# Reading the interface between a minibinder and CheW

An arginine stands out at this site on the bacterial chemotaxis protein CheW, its long, charged side chain rising from a strand beside a patch of valines, prolines and glycines. A 73-residue helical minibinder covers the patch with its first two helices and the loop between them. All structures and outcomes here come from a prediction model, not from measurements, and real binding may differ.

The CheW target: MTAPAVPNHRHWLTFQLDGQAYAAPLVQVSEVIRVGEVTPVPGAASDLLGVRHLRGRVVPVLDGRRRLGLPPRDGEDDGVRVVMLSHAAHLVGLRVDGVGELLLPGNESVAPPPPGRATREDDPVTGVLPWKGGFVALLDVRRLCRLPESGAA

The starting binder: SDLDQIRAFSRALIKIGYEEGLIIPNVINVLTSIYAYRLPDSMSKKEKRKAAARFKKELKKMAEEERKAQAAQ

Structure prediction before any mutation:
């Protein structure tokens, strides 16, 4: 079917990476926690910070800046958080520079990503919305976290 | 090698999982995904799937060995 069944999530959680605003659907955010103890996994890919324990489970934690091809953070900020993202029973933490407000898109049309953002043709940024005099980049959680596909990639 | 480092870490994490009462199938699945993501891009999808499955089998053996070690106490 070609009907416009584009997911129209009511609420998005915004967060910052390298001074730019990104958002994930709130229904796919299970919680936001401080970074805490993350155990590095020697030999693992460079965008994996490591694993942490959460209520009897082990959760991989990705570095949001490296995942999105952004420069590394230079300095410490007490605003740094881990956004716990879920998709199809998989749970992955994403380290971000800071968590922002909820976004409730109105009648604004989603536009393709503008030139100059650190994006690629199959990266997780699926569109942008005007917000607070700038833009917020909308993220696909499955692509962002490299979770198993339910359909063809 | 990086894959040997992941293998050694996996053995340690499985041991900790039993000591801390973690959900071992979850631990095995997470470790398998970490291993699979590190496999070289030169490998085909089919080769990667097979290598990940072999690694998962290896992790299940590690878990069995740890269970037996606990029982010997």
């Amino acid at each position: 079917m070609t009907a416009p069944a584009v997911p129209n999530h009511r609420h998005w959680l915004t967060f910052q990476l390298d001074g730019q605003a990104y958002a994930a659907p709130l229904v796919q955010v299970s919680e936001v926690i401080r970074v805490g103890e993350v155990t590095p996994v020697p030999g693992a890919a460079s965008d994996l910070l490591g694993v942490r324990h959460l209520r009897g489970r082990v959760v991989p934690v990705l570095d949001g800046r490296r995942r999105l091809g952004l420069p590394p953070r230079d300095g410490e900020d007490d605003g740094v958080r881990v956004v716990m993202l879920s998709h199809a029973a998989h749970l992955v933490g994403l380290r971000v520079d800071g968590v922002g407000e909820l976004l409730l898109p109105g009648n604004e049309s989603v536009a393709p990503p503008p030139p100059g953002r650190a994006t690629r043709e199959d990266d997780p940024v699926t569109g942008v919305l005007p917000w607070k005099g700038g833009f917020v980049a909308l993220l696909d959680v499955r692509r962002l976290c490299r979770l198993p596909e339910s359909g063809a990639a | 090698s990086d894959l040997d480092q992941i293998r050694a870490f996996s053995r340690a994490l499985i041991k900790i999982g039993y000591e801390e009462g973690l959900i071992i199938p979850n631990v095995i699945n997470v470790l398998t995904s970490i291993y699979a993501y590190r496999l070289p891009d030169s490998m085909s999808k089919k080769e990667k799937r097979k290598a990940a499955a072999r690694f998962k089998k290896e992790l299940k053996k590690m878990a069995e060995e740890e269970r037996k070690a606990q029982a010997a106490q």

Each mutant is made from the running best and compared with it. Mutations are always in the binder.

## The connecting loop and the helices on either side

The first mutant has aspartate in place of Ile23, a loop residue that rests against CheW's Gly56 and shares a backbone-to-backbone hydrogen bond with it. The mutation is predicted to be helpful, and this becomes the running best. The hydrogen bond survives while the packing goes, so the contacts alone don't explain the gain. A negative charge may simply suit the neighbourhood of the target's Arg57.

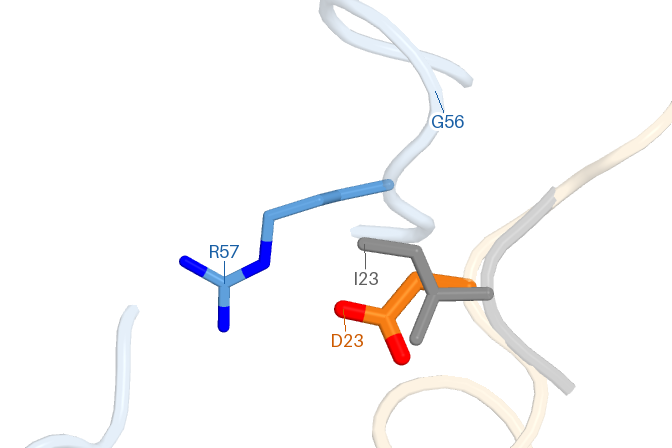
Aspartate (orange) in place of Ile23 (gray), with CheW's Gly56 and Arg57 in blue. Dashes in these pictures mark polar contacts in a single prediction; a bond that most other predictions lack is treated as absent in the text.

Next comes lysine in place of Ile6, which lies on helix 1 against the target's Gly43 and Ala44. By the model, this mutant is far less likely to bind, and it has no reliable position on CheW. Those small loop residues offer no countercharge for lysine and probably need a compact, nonpolar partner.

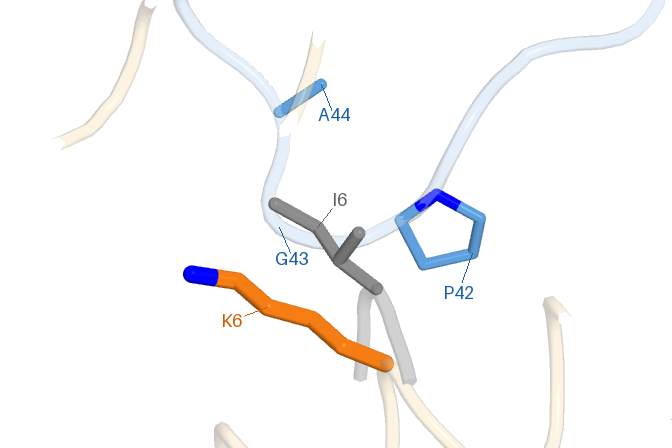
Lysine in place of Ile6, overlaid on the earlier pose beside CheW's Pro42, Gly43 and Ala44.

On helix 2, phenylalanine in place of Val30 enlarges a side chain that sits against CheW's Val58 and Pro60. It underperforms badly in silico, leaving the arrangement of the complex uncertain. The helix likely runs too close to the target's strand to admit an aromatic ring.

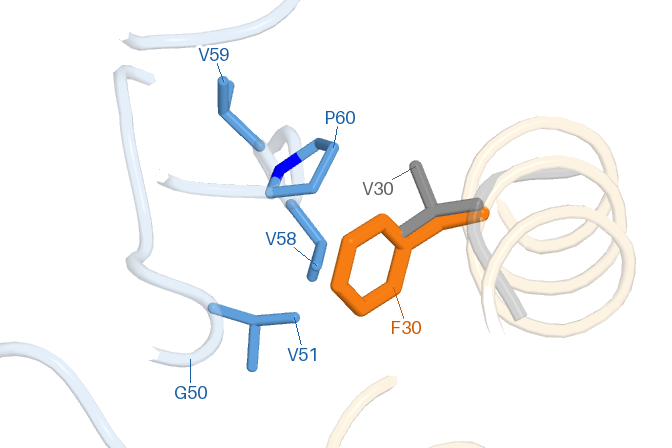
Phenylalanine in place of Val30, overlaid on the earlier pose near CheW's Val51, Val58 and Pro60.

A turn away, arginine in place of Asn26 replaces a residue that leans on the target's Arg57 and hydrogen-bonds to the backbone of its Val58. This is predicted to be very harmful. The model cannot place the binder with confidence, plausibly because arginine overshoots the backbone partner and brings like charges together.

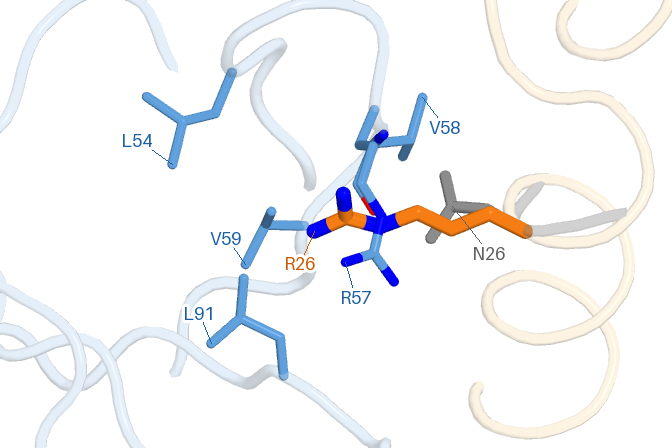
Arginine in place of Asn26, set on the earlier pose with CheW's Leu54, Arg57 and Val58.

Tryptophan in place of Phe9 alters the helix 1 ring that nestles among CheW's Thr39, Val41, Pro42 and Val51. The mutant falls far short of the running best in silico, and no dependable binding mode emerges. Both residues are aromatic, so the likely issue is shape, with the broader indole fitting poorly where a phenyl ring sits well.

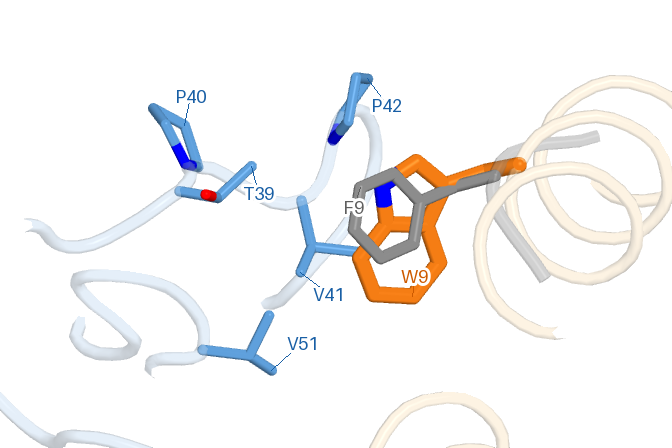
Tryptophan in place of Phe9, overlaid on the earlier pose among CheW's Thr39, Val41, Pro42 and Val51.

With tryptophan in place of Asn26, a large ring replaces the amide that contacts the target's Arg57 and Val58. The model rates binding as much less likely and gives no trustworthy complex. Tryptophan can stack against arginine, but here that possibility apparently cannot make up for the added bulk and the missing amide.

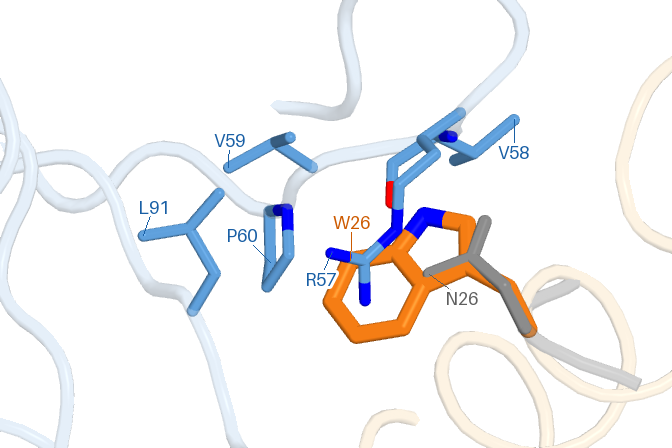
Tryptophan in place of Asn26, set on the earlier pose by CheW's Arg57, Val58, Pro60 and Leu91.

Back on helix 1, phenylalanine in place of Leu13 enlarges a residue that only grazes CheW's Val58. The mutation is predicted to be harmful. The new ring packs against the target's Val51 and Val58, but the binder's Phe9 loses its contact with Val51. The rings may be competing for space, which is a good reason to check the neighbours whenever a mutation adds contacts.

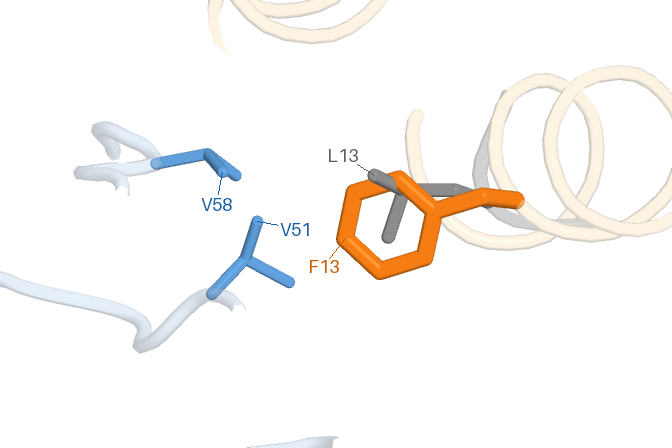
Phenylalanine in place of Leu13, with CheW's Val51 and Val58.

Glutamine in place of Val30 puts an amide where valine meets the target's Val58 and Pro60. It underperforms by a wide margin in silico, with no convincing placement. Burying a polar group on this nonpolar surface is probably costly, and glutamine, like phenylalanine, may also be too long.

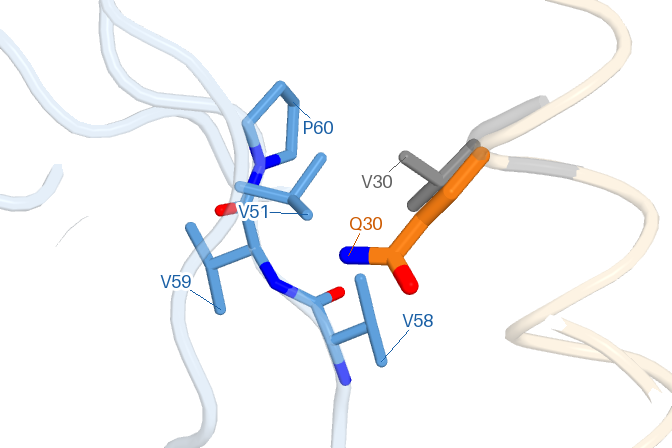
Glutamine in place of Val30, overlaid on the earlier pose near CheW's Val51, Val58 and Pro60.

Glutamate in place of Asn26 brings a negative charge to the position that touches CheW's Arg57 and bonds to the Val58 backbone. This mutant is far less likely to bind, by the model, and its docking is uncertain. Glutamate is longer than asparagine and its charged side chain cannot donate a hydrogen bond, which may matter more than any attraction to the arginine.

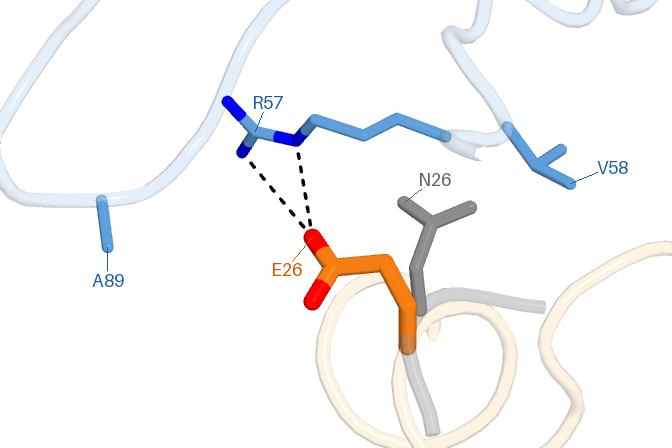
Glutamate in place of Asn26, with CheW's Arg57, Val58 and Ala89.

## Around the rim of the interface

Near the end of helix 2, arginine in place of Tyr37 removes a ring that lies against the target's Ala45 and Arg146 and hydrogen-bonds to its Asp47 and Arg146. The change is predicted to be strongly harmful, and the binder has no well-defined seat. Arginine could in principle pair with the aspartate, but repulsion from CheW's Arg146 and poorer nonpolar packing may dominate.

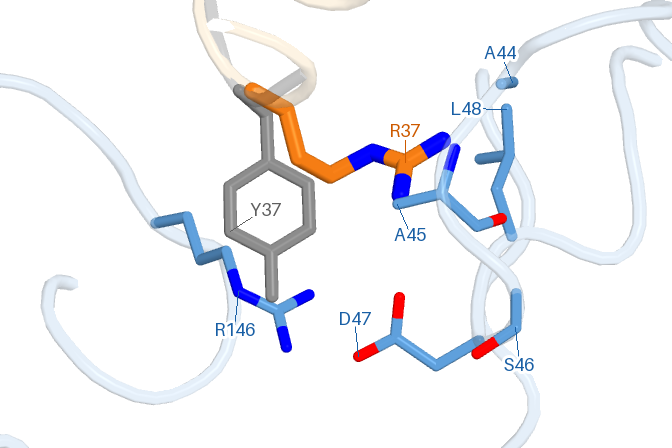
Arginine in place of Tyr37, set on the earlier pose beside CheW's Ala45, Asp47 and Arg146.

In the connecting loop, glutamine in place of Asp23 changes the residue whose backbone bonds to CheW's Gly56. The mutant underperforms heavily in silico. It keeps that bond and adds packing against the target's Arg57, while the binder's Leu22 picks up the target's His53. These contacts don't account for the drop, though aspartate's advantage over both isoleucine and glutamine suggests that its charge matters.

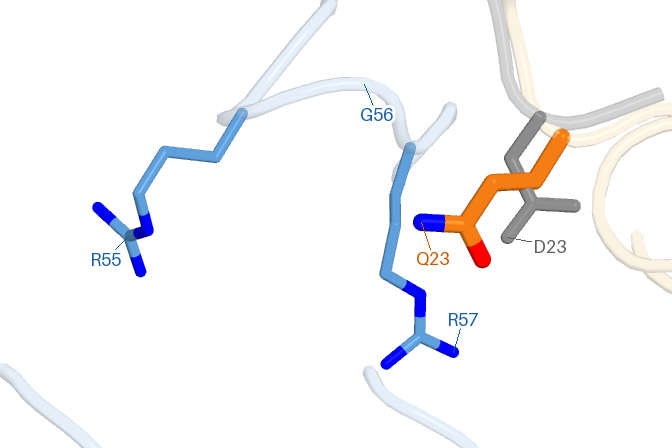
Glutamine in place of Asp23, with CheW's Arg55, Gly56 and Arg57.

Lysine in place of Asp2 reverses a charge at the start of helix 1, where the binder touches CheW's Gly43. This is predicted to be harmless but no better, so Asp2 stays. Lysine makes the same contact, suggesting that charge matters little here. A salt bridge also appears between the binder's Lys45 and the target's Glu121, without evident benefit.

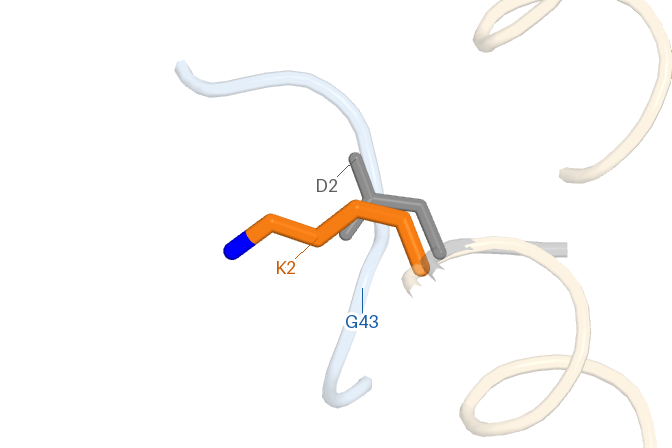
Lysine in place of Asp2, next to CheW's Gly43.

On helix 3, asparagine in place of Lys45 changes a residue with no consistent target contact in the running best. The model finds it about as likely to bind, and the mutation is not kept. Asparagine has no steady partner either, as one might expect outside the main binding face.

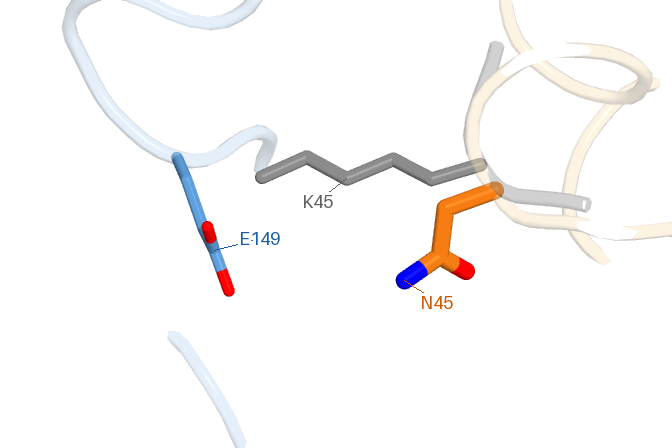
Asparagine in place of the binder's Lys45, with CheW's Glu149.

## Along the helices, from CheW's strand to its C-terminal region

Glycine in place of Asn26 removes the side chain that meets the target's Arg57 and the Val58 backbone. It is predicted to be very harmful, and the model settles on no clear complex. Excess bulk cannot be the cause this time. Together with arginine, tryptophan and glutamate, this points to a need for asparagine's short amide, although glycine may also loosen the helix.

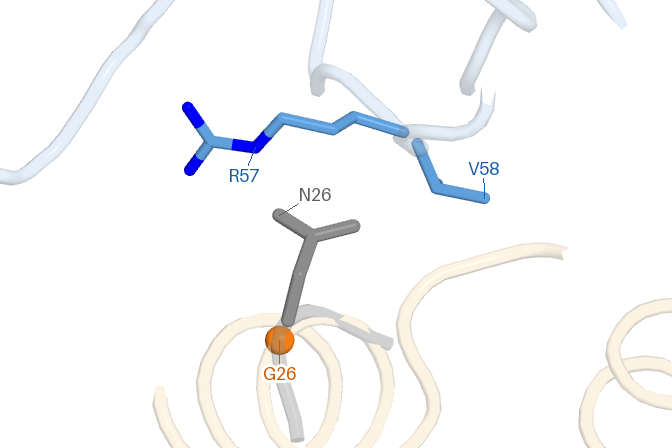
Glycine in place of Asn26, overlaid on the earlier pose with CheW's Arg57 and Val58.

Alanine in place of Arg38 trims a helix 2 residue that hydrogen-bonds to the backbone of CheW's Gly43 and rests on its Ala44. The mutant outperforms the running best in silico and replaces it. Alanine only brushes the target's Gly43, Ala44 and Ala45. Next door, the binder's Tyr37 stops packing on that Ala45 and shifts its hydrogen bond with CheW's Arg146 to the backbone. The contacts offer no clear explanation, but a long, charged side chain may be costly to confine against this loop.

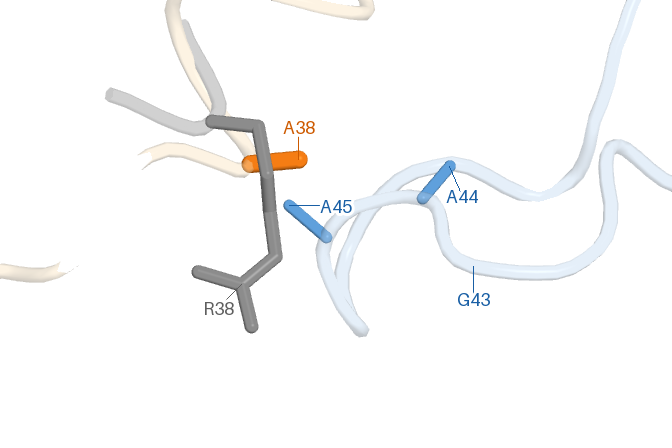
Alanine in place of Arg38, with CheW's Gly43, Ala44 and Ala45.

Isoleucine in place of Phe9 offers a branched aliphatic side chain to the surface formed by the target's Thr39, Val41, Pro42 and Val51. By the model, binding becomes far less likely, with no reliable docking. Since tryptophan also fares poorly, hydrophobicity alone seems insufficient, and phenylalanine's particular reach and outline probably matter.

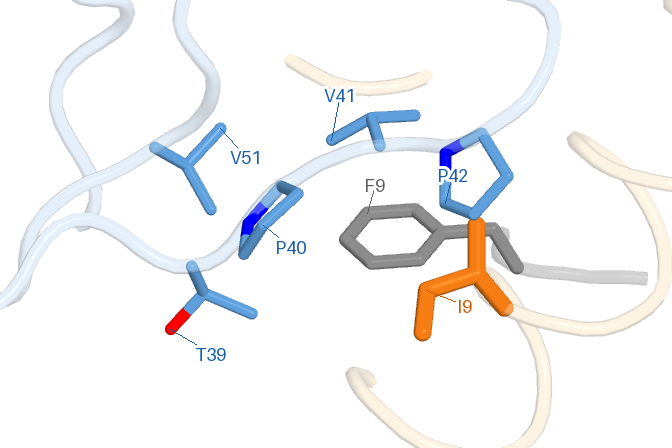
Isoleucine in place of Phe9, among CheW's Thr39, Val41, Pro42 and Val51.

Tyrosine in place of Ser33 puts a large ring at a helix 2 position that has no lasting contact with CheW. The mutation is predicted to be helpful and is carried forward. The ring packs against the target's Pro60, Val92 and Leu147, and the tyrosine hydrogen-bonds to the backbone of its Cys145. It likely fills a nonpolar space that serine cannot reach.

Other contacts shift as well and may contribute. The binder's Asp23 forms a salt bridge with CheW's Arg57, and its Tyr37 gains packing on the target's Ala45 and a hydrogen bond to Asp47 while giving up the bond to the Arg146 backbone. The binder's Leu13 and Val27 both lose contact with CheW's Val58.

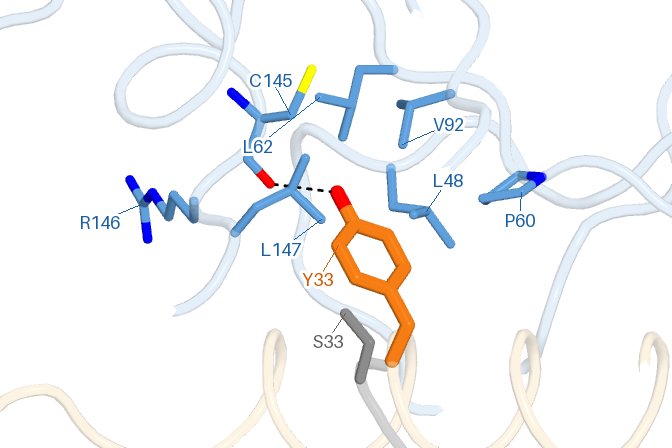
Tyrosine in place of Ser33, with CheW's Pro60, Val92, Cys145 and Leu147.

On helix 3, tyrosine in place of Arg49 replaces a residue that just skims the target's Ala152. The mutant performs about level with the running best in silico, so Arg49 remains. This tyrosine finds no steady contact, probably because the tail of CheW offers little for a ring to settle against.

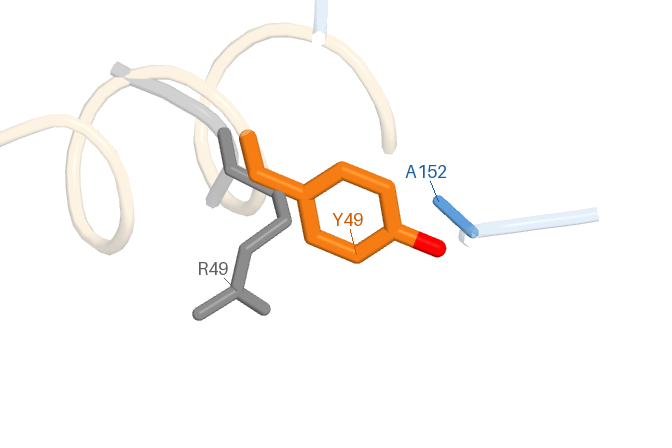
Tyrosine in place of Arg49, near CheW's Ala152.

Methionine in place of Tyr37 exchanges a residue that now touches CheW's Ala45, Asp47, Leu62 and Arg146 and hydrogen-bonds to that aspartate. It is predicted to be harmless, with no gain, and the running best keeps tyrosine. Methionine loses the target's Asp47 but retains the other packing partners and makes a backbone hydrogen bond with Arg146, while the binder's Val27 regains CheW's Val58. Set beside the arginine mutant, made on an earlier background, this suggests that uncharged packing matters more here than the hydroxyl.

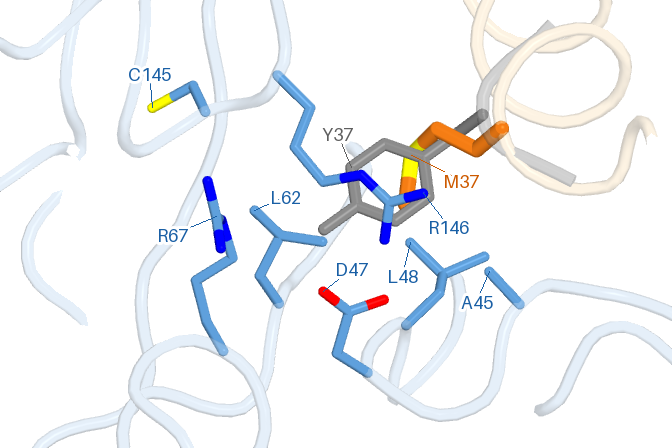
Methionine in place of Tyr37, with CheW's Ala45, Asp47, Leu62 and Arg146.

## The whole interface

The best design overall carries Asp23, Tyr33 and Ala38, and by the model it is far more likely to bind than the starting binder.

Its sequence: SDLDQIRAFSRALIKIGYEEGLDIPNVINVLTYIYAYALPDSMSKKEKRKAAARFKKELKKMAEEERKAQAAQ

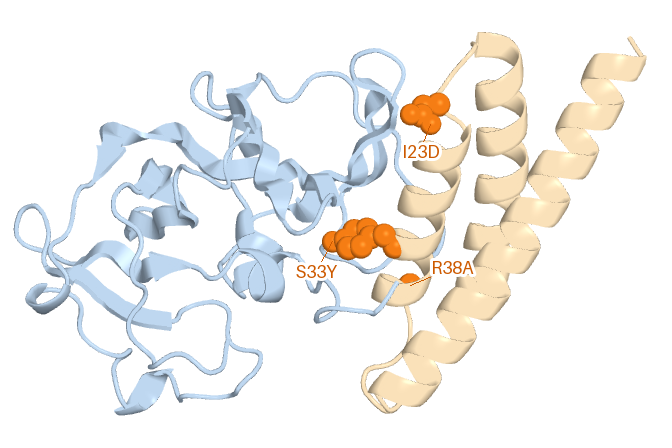
The final complex, with CheW in pale blue, the binder in pale orange and the side chains that differ from the start as orange spheres.

The predictions favor a closely fitted nonpolar face on the binder. On helix 1, that means isoleucine at position 6 and phenylalanine at 9 against CheW's loop from Thr39 to Ala44. On helix 2, it means a compact valine at 30 over the target's Val58 and Pro60, a tyrosine at 33 reaching toward its Val92 and Leu147, and a sizeable uncharged residue, tyrosine or methionine, at 37. The binder's Gln5, Leu22 and Ile34 also make modelled contacts, but no mutant tests them.

Beside the target's Arg57, the predictions favor short polar side chains: asparagine at binder position 26 to bond with the strand backbone, and aspartate at 23 to complement the charge. Alanine is preferred to arginine at 38. Binder positions 2, 45 and 49 tolerate the substitutions tried, even though Lys45 pairs with CheW's Glu149 in the final model.

What the model disfavors is replacing the binder's Asn26 or Phe9, adding aromatic bulk at 13 or 30, putting glutamine at 23 or 30, and placing a positive charge at 6 or 37. Extra size is predicted to pay off at position 33, where unused target surface appears to lie within reach, and to be costly where the fit already looks snug.